A phenylalanine in a loop of CusF, a copper and silver efflux protein from Gammaproteobacteria, was the most distinctive residue of the site studied here. Its aromatic ring lay beside a largely polar stretch of strand, and a helical minibinder of 93 residues was modelled against both. None of the binders was made or assayed, so all structures and binding effects below are computed predictions.

Target sequence: MKNTFVRFAAVAALSLAAITAQATVNTYQAHGSVVAVNAADQTITVKQDAVSELGWPARTFTYKANGSNVLNGIEAGQTVDVKFTSSNTFNANAHFVTPVSQ

Starting binder: MSKEEKVEELHAALRRIVRYIEREALPELEEGSVAYYNFLSVAEMAKALLKRGESDVELLKQRAREHAEVIKDEAPELADEILAVVEKVDAHN

The binder's second helix lay across the target's Pro57, Arg59, Thr60 and Phe90, while its third reached Gly55, Thr89 and Phe90. Each design was compared with the parent sequence, the best one found up to that point.

## Design 1: E66D

Binder Glu66, in the third helix, hydrogen-bonded to target Thr89. With E66D, the binder was predicted to bind less avidly than the parent sequence. The complex could not be modelled reliably. Aspartate keeps the charge but is one carbon shorter, so it may have lacked the reach.

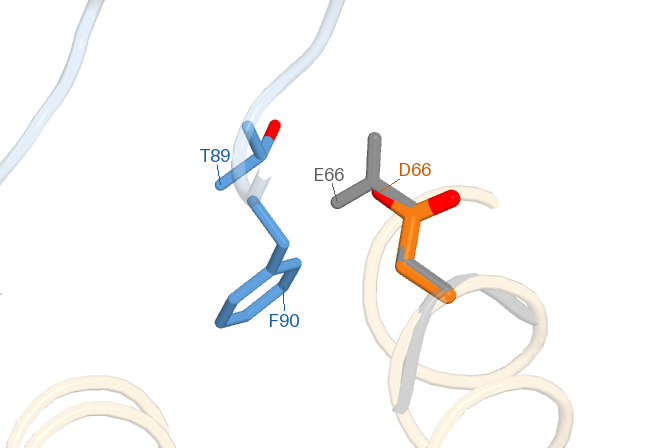
E66D laid onto the earlier pose near target Thr89 and Phe90, with the old side chain gray, the new one orange and target residues blue. These views use one predicted model apiece and draw its polar contacts as dashes; the text goes by what most predictions agree on, which may be fewer bonds.

## Design 2: L40I/E44D/M45L

In the binder's second helix, Leu40 rested on target Thr60, Glu44 touched Arg59 and hydrogen-bonded to Thr60, and Met45 contacted Pro57, Arg59, Thr89 and Phe90. Where L40I/E44D/M45L was made, predicted affinity fell steeply. No dependable pose emerged. Each substitution was chemically conservative, but together they reshaped the middle of the interface.

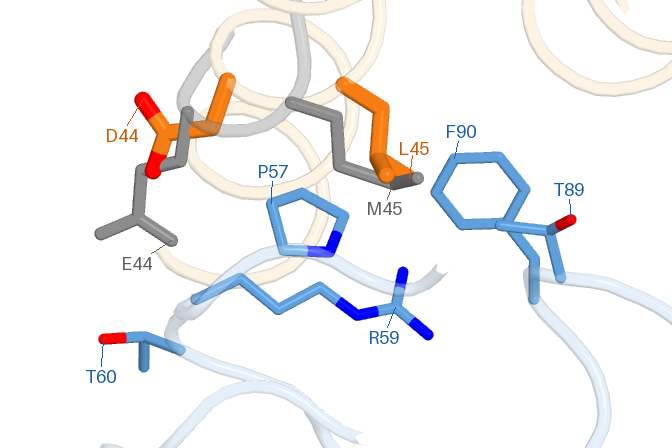
M45L and E44D near target Pro57, Arg59, Thr60, Thr89 and Phe90.

## Design 3: M45F/E66N/H67Y

Binder Met45 and His67 both lay against target Phe90, and binder Glu66 bonded to target Thr89. The M45F/E66N/H67Y variant's modelled affinity sank far below that of the parent sequence. Its placement was uncertain. The larger rings might have crowded Phe90, though their effect could not be separated from that of E66N.

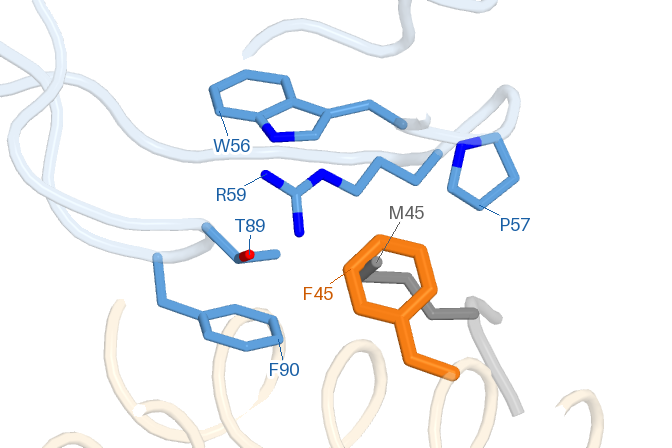
M45F near target Trp56, Pro57, Arg59, Thr89 and Phe90.

## Design 4: N38S/L40K/E66D

Binder Asn38 grazed target Phe90, while binder Leu40 and Glu66 met target Thr60 and Thr89 respectively. Carrying N38S/L40K/E66D, the binder was expected to bind much less readily, and it found no convincing pose. The loss exceeded that from E66D alone, suggesting an added cost from the other substitutions, perhaps from replacing leucine with a charged lysine.

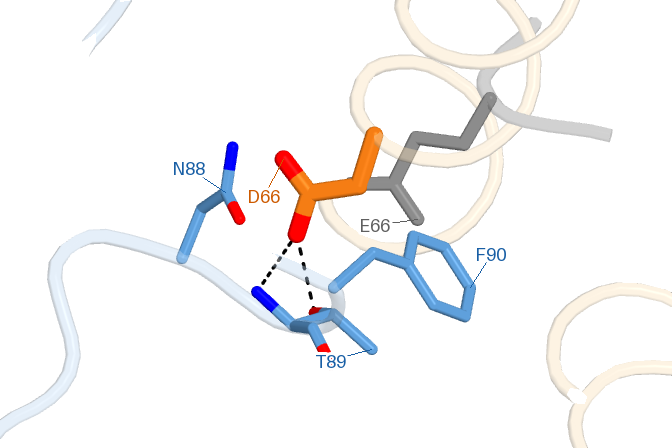
E66D near target Asn88, Thr89 and Phe90.

## Design 5: L59R/R63Q/H67M

In the binder's third helix, Leu59 had no lasting target contact, Arg63 hydrogen-bonded to the backbone of target Gly55, and His67 lay on Phe90. The binder with L59R/R63Q/H67M was predicted to bind far more avidly, and it became the parent sequence.

The pose shifted. Binder Gln63 packed against and hydrogen-bonded to target Thr89, binder Met67 rested on Phe90, and the binder's new Arg59 brushed target Leu54 and Gly55. Binder Val34 gained contact with target Asp41, Ser41 with the Thr60 backbone, and Glu66 with Asn88. Binder Tyr37 left target Thr60, Glu44 lost its bond to that residue's side chain, and Met45 left target Arg59. Flexible, nonpolar methionine plausibly suited the ring, and glutamine the threonine hydroxyl, but no single substitution could be credited.

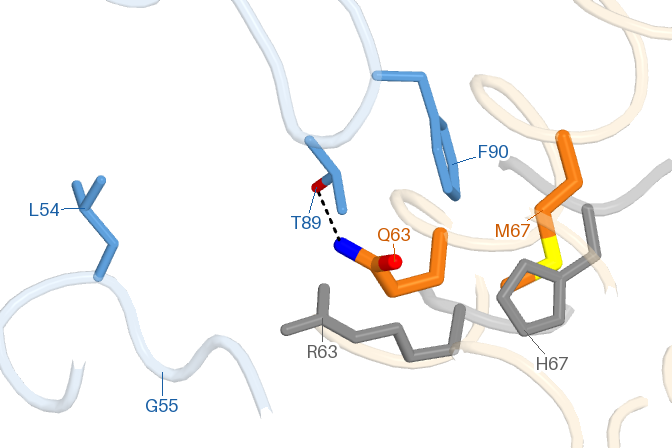
R63Q and H67M near target Leu54, Gly55, Thr89 and Phe90.

## Design 6: V34K/V42A/E44D

Binder Val34 touched target Asn38 and Asp41, and Val42 touched Phe90. Binder Glu44 lay against target Arg59 and bonded to the Thr60 backbone. With V34K/V42A/E44D in place, computed affinity dropped sharply. Ala42 still met Phe90 and binder Met45 gained target Trp56, but Lys34 and Asp44 only skimmed the target. The missing backbone bond at position 44 was one likely contributor.

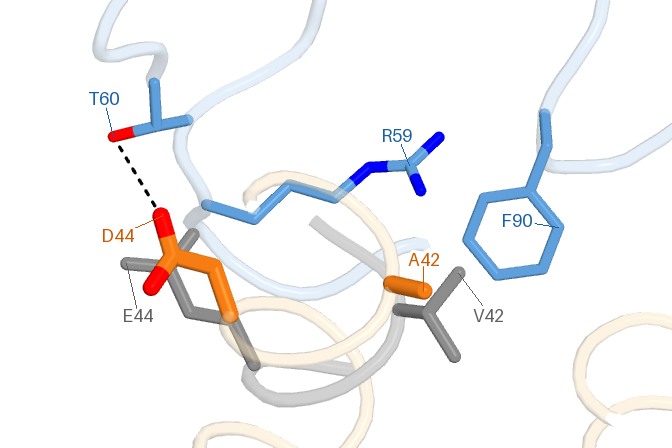
E44D and V42A near target Arg59, Thr60 and Phe90.

## Design 7: L49M/E66D/H92N

Binder Leu49 and His92 had no regular contact with the target. Glu66 now packed against target Asn88 and Phe90 and hydrogen-bonded to both the side chain and backbone of Thr89. The L49M/E66D/H92N variant's predicted affinity fell below that of the parent sequence. Asp66 kept the packing but lost the bonds, a plausible cause, since Met49 and Asn92 stayed off the interface. Binder Ser41 also lost its bond to target Thr60, while Tyr37 regained contact there.

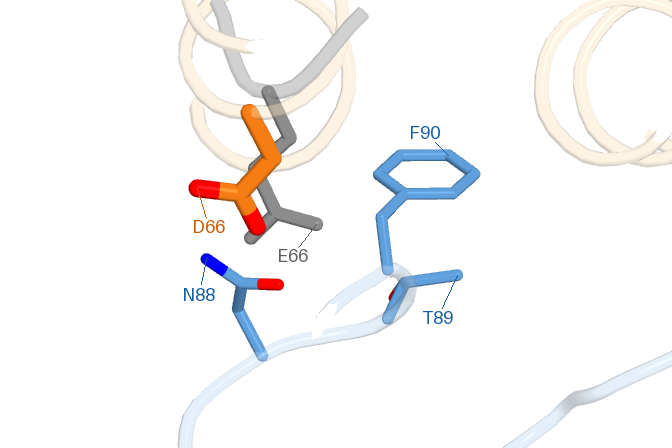
E66D beside target Asn88, Thr89 and Phe90.

## Design 8: E44D/M45A/E66V

Binder Glu44 and Glu66 bonded to target Thr60 and Thr89 respectively, and Met45 covered target Pro57, Thr89 and Phe90. Given E44D/M45A/E66V, the binder was expected to bind far less readily. The model could not place it with confidence. Altering both glutamates while trimming a central nonpolar side chain probably removed too much support.

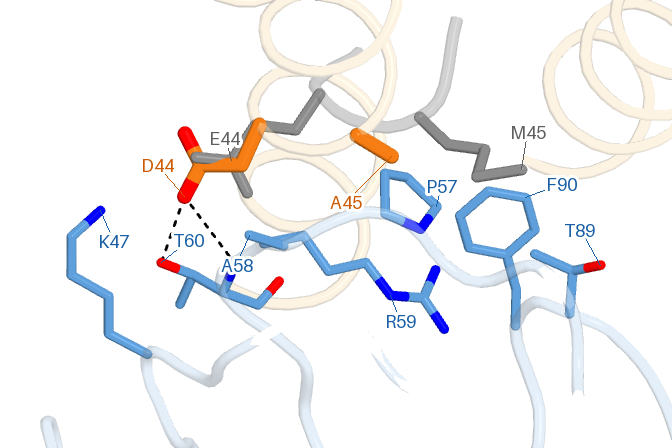
M45A and E44D near target Pro57, Arg59, Thr60, Thr89 and Phe90.

## Design 9: E66D

E66D was made alone in the current parent sequence, where Glu66 bonded to target Thr89 and touched Asn88 and Phe90. This binder was predicted to bind less avidly. Asp66 again kept only the packing, and binder Ser41 again lost its bond to the target's Thr60 backbone. This substitution was thus enough to account for design 7, and the right charge apparently could not make up for a short side chain.

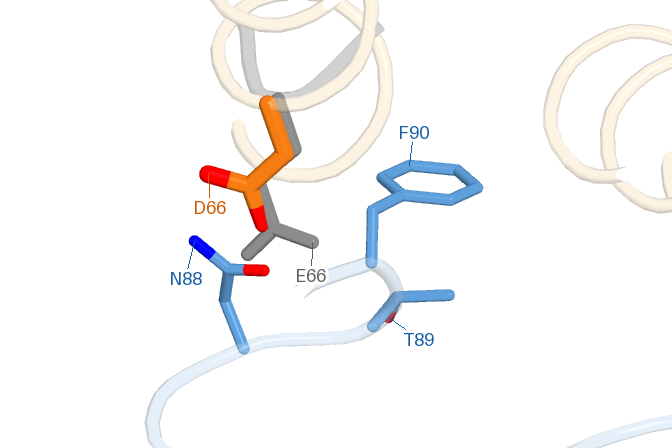
E66D with target Asn88, Thr89 and Phe90.

## Design 10: M67E

Binder Met67 lay against the ring of target Phe90. Where M67E was made, predicted affinity plunged, and no trustworthy pose remained. Burying a carboxylate against a nonpolar ring strips it of water with little in return, which probably explained the loss.

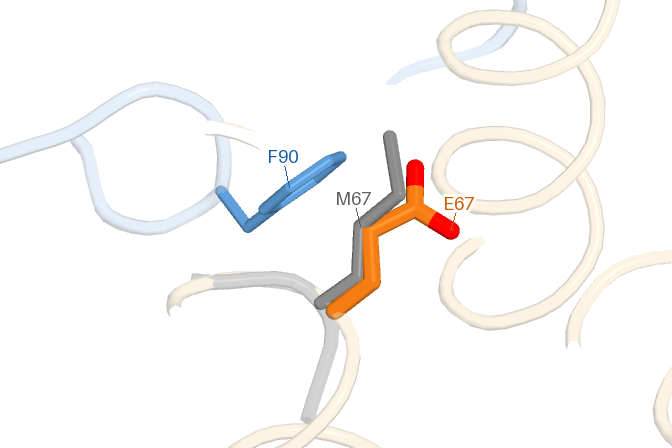
M67E laid onto the earlier pose beside target Phe90.

## Design 11: S41H

Binder Ser41 hydrogen-bonded to target Arg59 and the backbone of Thr60. The S41H variant's computed affinity sank well below that of the parent sequence, and its position on the target was unresolved. Histidine can also form hydrogen bonds, but its ring was probably too bulky where the helix ran close to the strand.

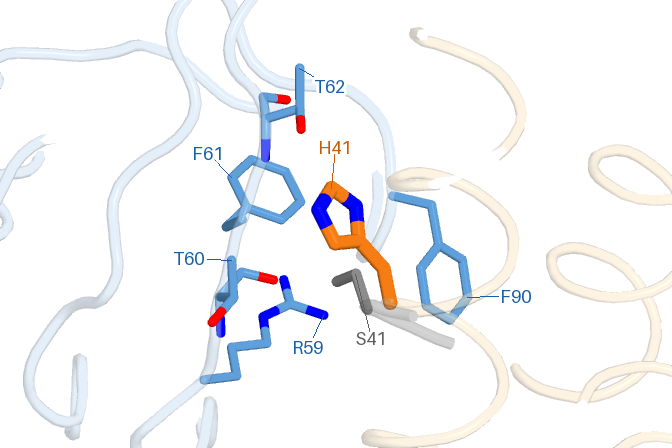
S41H near target Arg59, Thr60, Phe61, Thr62 and Phe90.

## Design 12: A48L/R59G/E66M

Binder Ala48 touched target Pro57, binder Arg59 brushed target Leu54 and Gly55, and Glu66 bonded to target Thr89. Bearing A48L/R59G/E66M, the binder was expected to bind much less readily. No reliable arrangement was found. Leucine could have crowded Pro57, glycine could have loosened the helix, and methionine could not reproduce the glutamate's hydrogen bonds.

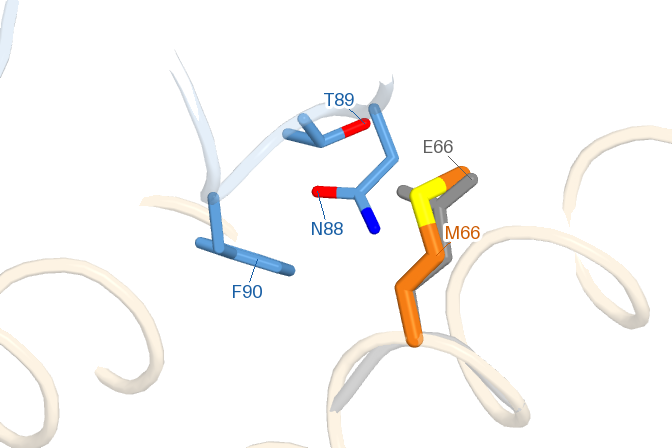
E66M laid onto the earlier pose near target Asn88, Thr89 and Phe90.

## Design 13: E66N

Binder Glu66, with its bonds to target Thr89, was this time replaced by a neutral amide. The binder with E66N was predicted to bind less avidly than the parent sequence. Like aspartate, Asn66 touched target Asn88 and Phe90 without bonding to Thr89. The shared result suggested that length mattered here, since both replacements are a carbon shorter.

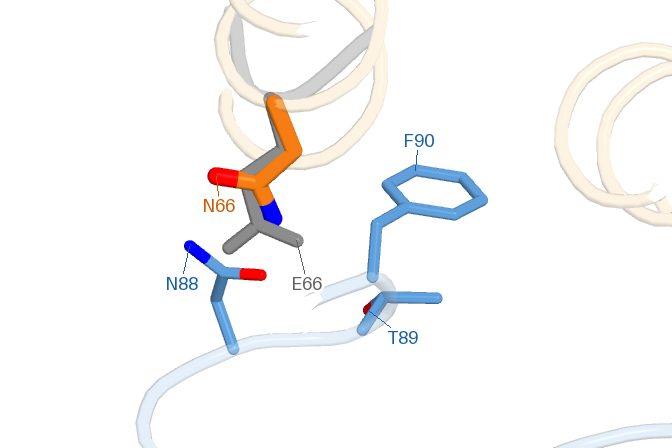
E66N beside target Asn88, Thr89 and Phe90.

## Design 14: A48I

The methyl group of binder Ala48 sat against target Pro57. With A48I, modelled affinity fell steeply. Ile48 still touched Pro57 and binder Met45 regained target Arg59, but binder Ser41 lost its bond to the Thr60 backbone. The larger side chain may have propped the helix out of position, although these modest contact changes did not fully explain so large a loss.

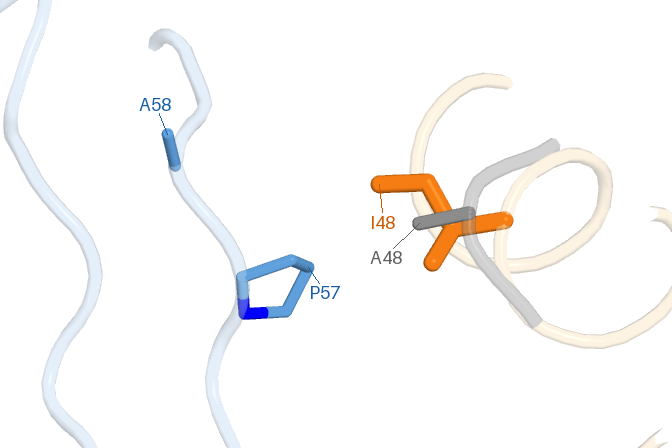
A48I beside target Pro57 and Ala58.

## Design 15: M45V

Binder Met45 packed among target Pro57, Thr89 and Phe90. The M45V variant's predicted affinity rose above that of the parent sequence, which it replaced. Val45 kept those contacts and added target Arg59, while binder Tyr37 returned to target Thr60. A compact, branched side chain may have let the helix settle closer while still filling the space.

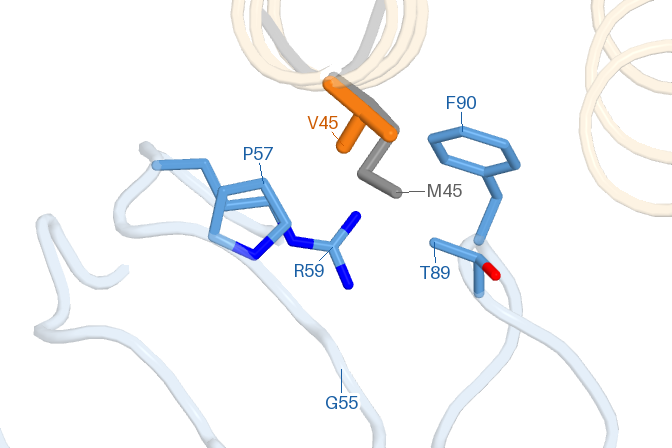
M45V among target Gly55, Pro57, Arg59, Thr89 and Phe90.

## Design 16: E8R

Binder Glu8, in the first helix, made no sustained contact with the target. With E8R, the binder was expected to bind about as before, and the parent sequence was kept. Arg8 also stayed clear of the target, which probably explained why reversing the charge mattered so little.

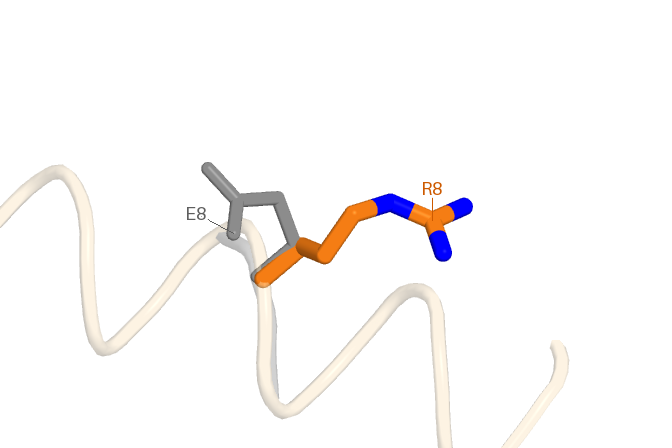
E8R, with no target residue close enough to be drawn.

## Design 17: V42I/E44D/V45L

Binder Val42 and Val45 both touched target Phe90, with Val45 also meeting target Pro57, Arg59 and Thr89. Binder Glu44 bonded to the target's Thr60 backbone. The binder with V42I/E44D/V45L was predicted to bind far less avidly, and could not be placed reliably. Enlarging both valines may have overfilled the space around Phe90, but E44D could also have been responsible.

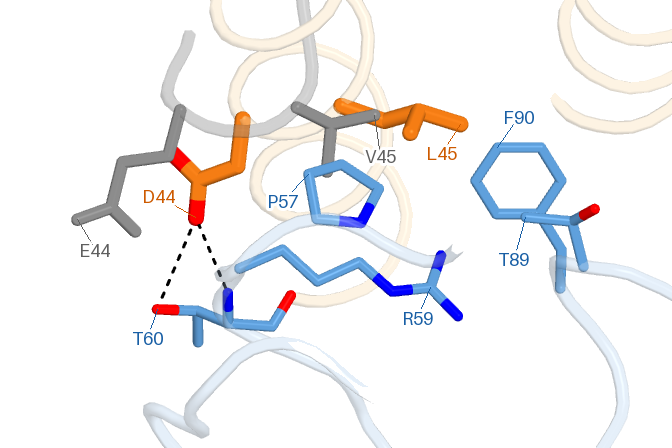
V45L and E44D near target Pro57, Arg59, Thr60, Thr89 and Phe90.

## Design 18: Y37R/S41T/E44D

Binder Tyr37 covered target Val35, Thr45 and Thr60, while binder Ser41 and Glu44 both engaged target Arg59 and the Thr60 backbone. Where Y37R/S41T/E44D was made, computed affinity dropped sharply.

Binder Arg37 only grazed target Thr62, and Asp44 only grazed Thr60. Binder Thr41 kept the backbone bond and packed against target Arg59, Phe61 and Phe90, but no longer bonded to Arg59. Binder Arg52 gained a bond to the target's Gly55 backbone, while Val34 and Val45 parted from target Asp41 and Arg59 respectively. Losing the tyrosine's broad surface and the glutamate's reach probably outweighed the new contacts.

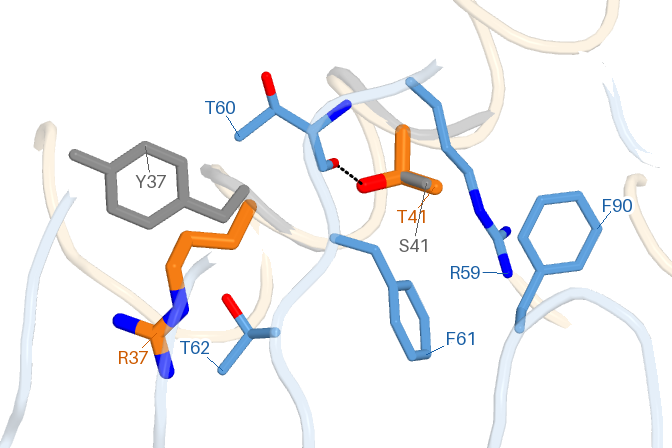
S41T and Y37R near target Arg59, Thr60, Phe61, Thr62 and Phe90, with the old binder laid onto the new pose.

## Design 19: E9L/E66D/K88Y

Binder Glu9 and Lys88 lay off the interface, while Glu66 bonded to target Thr89. The E9L/E66D/K88Y variant's predicted affinity slipped below that of the parent sequence. Leu9 and Tyr88 formed no lasting contacts, and Asp66 once more touched target Asn88 and Phe90 without the Thr89 bonds, making it the likeliest cause.

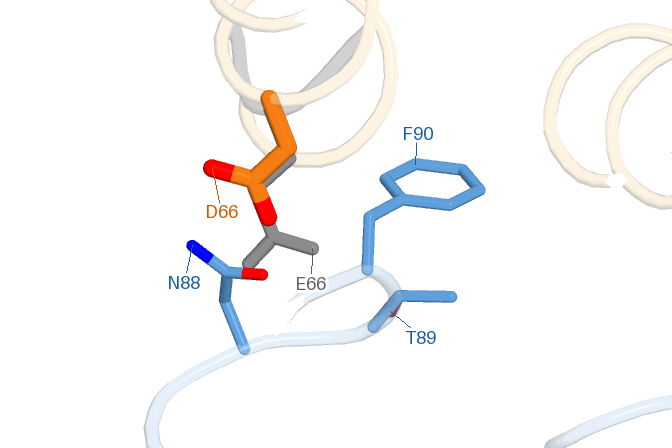
E66D next to target Asn88, Thr89 and Phe90.

## What the predictions favored

Design 15 was the best overall, differing from the start by M45V/L59R/R63Q/H67M. Its interface was modelled with confidence, and it was predicted to bind far more strongly than the starting binder.

Final binder: MSKEEKVEELHAALRRIVRYIEREALPELEEGSVAYYNFLSVAEVAKALLKRGESDVERLKQQAREMAEVIKDEAPELADEILAVVEKVDAHN

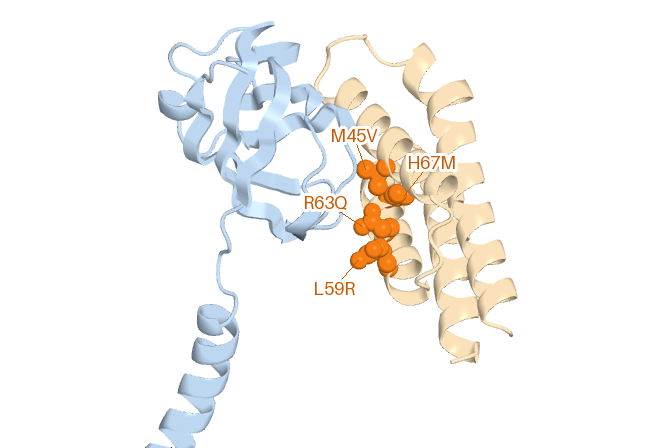
The whole final complex, with the target pale blue, the binder pale orange and side chains that differ from the start as orange spheres.

The predictions favored nonpolar side chains around target Phe90, supplied by binder Val42, Val45, Met67 and Val70. Valine did better than methionine at position 45, and a negative charge at 67 was strongly disfavored. Where the second helix ran close to the target, small residues were preferred: alanine at 48 against Pro57, and serine at 41 bonding to Arg59 and the Thr60 backbone.

The polar contacts appeared to need reach. Binder Glu66 bonded to target Thr89 where aspartate and asparagine did not, and Gln63 engaged the same threonine. Binder Glu44 reached the target's Thr60 backbone and Tyr37 covered Val35, Thr45 and Thr60, though neither was ever changed alone. On these predictions, a binder should keep that aromatic cover and both long glutamates, and avoid bulk at positions 41 and 48, a shorter side chain at 66, and a carboxylate at 67 against Phe90.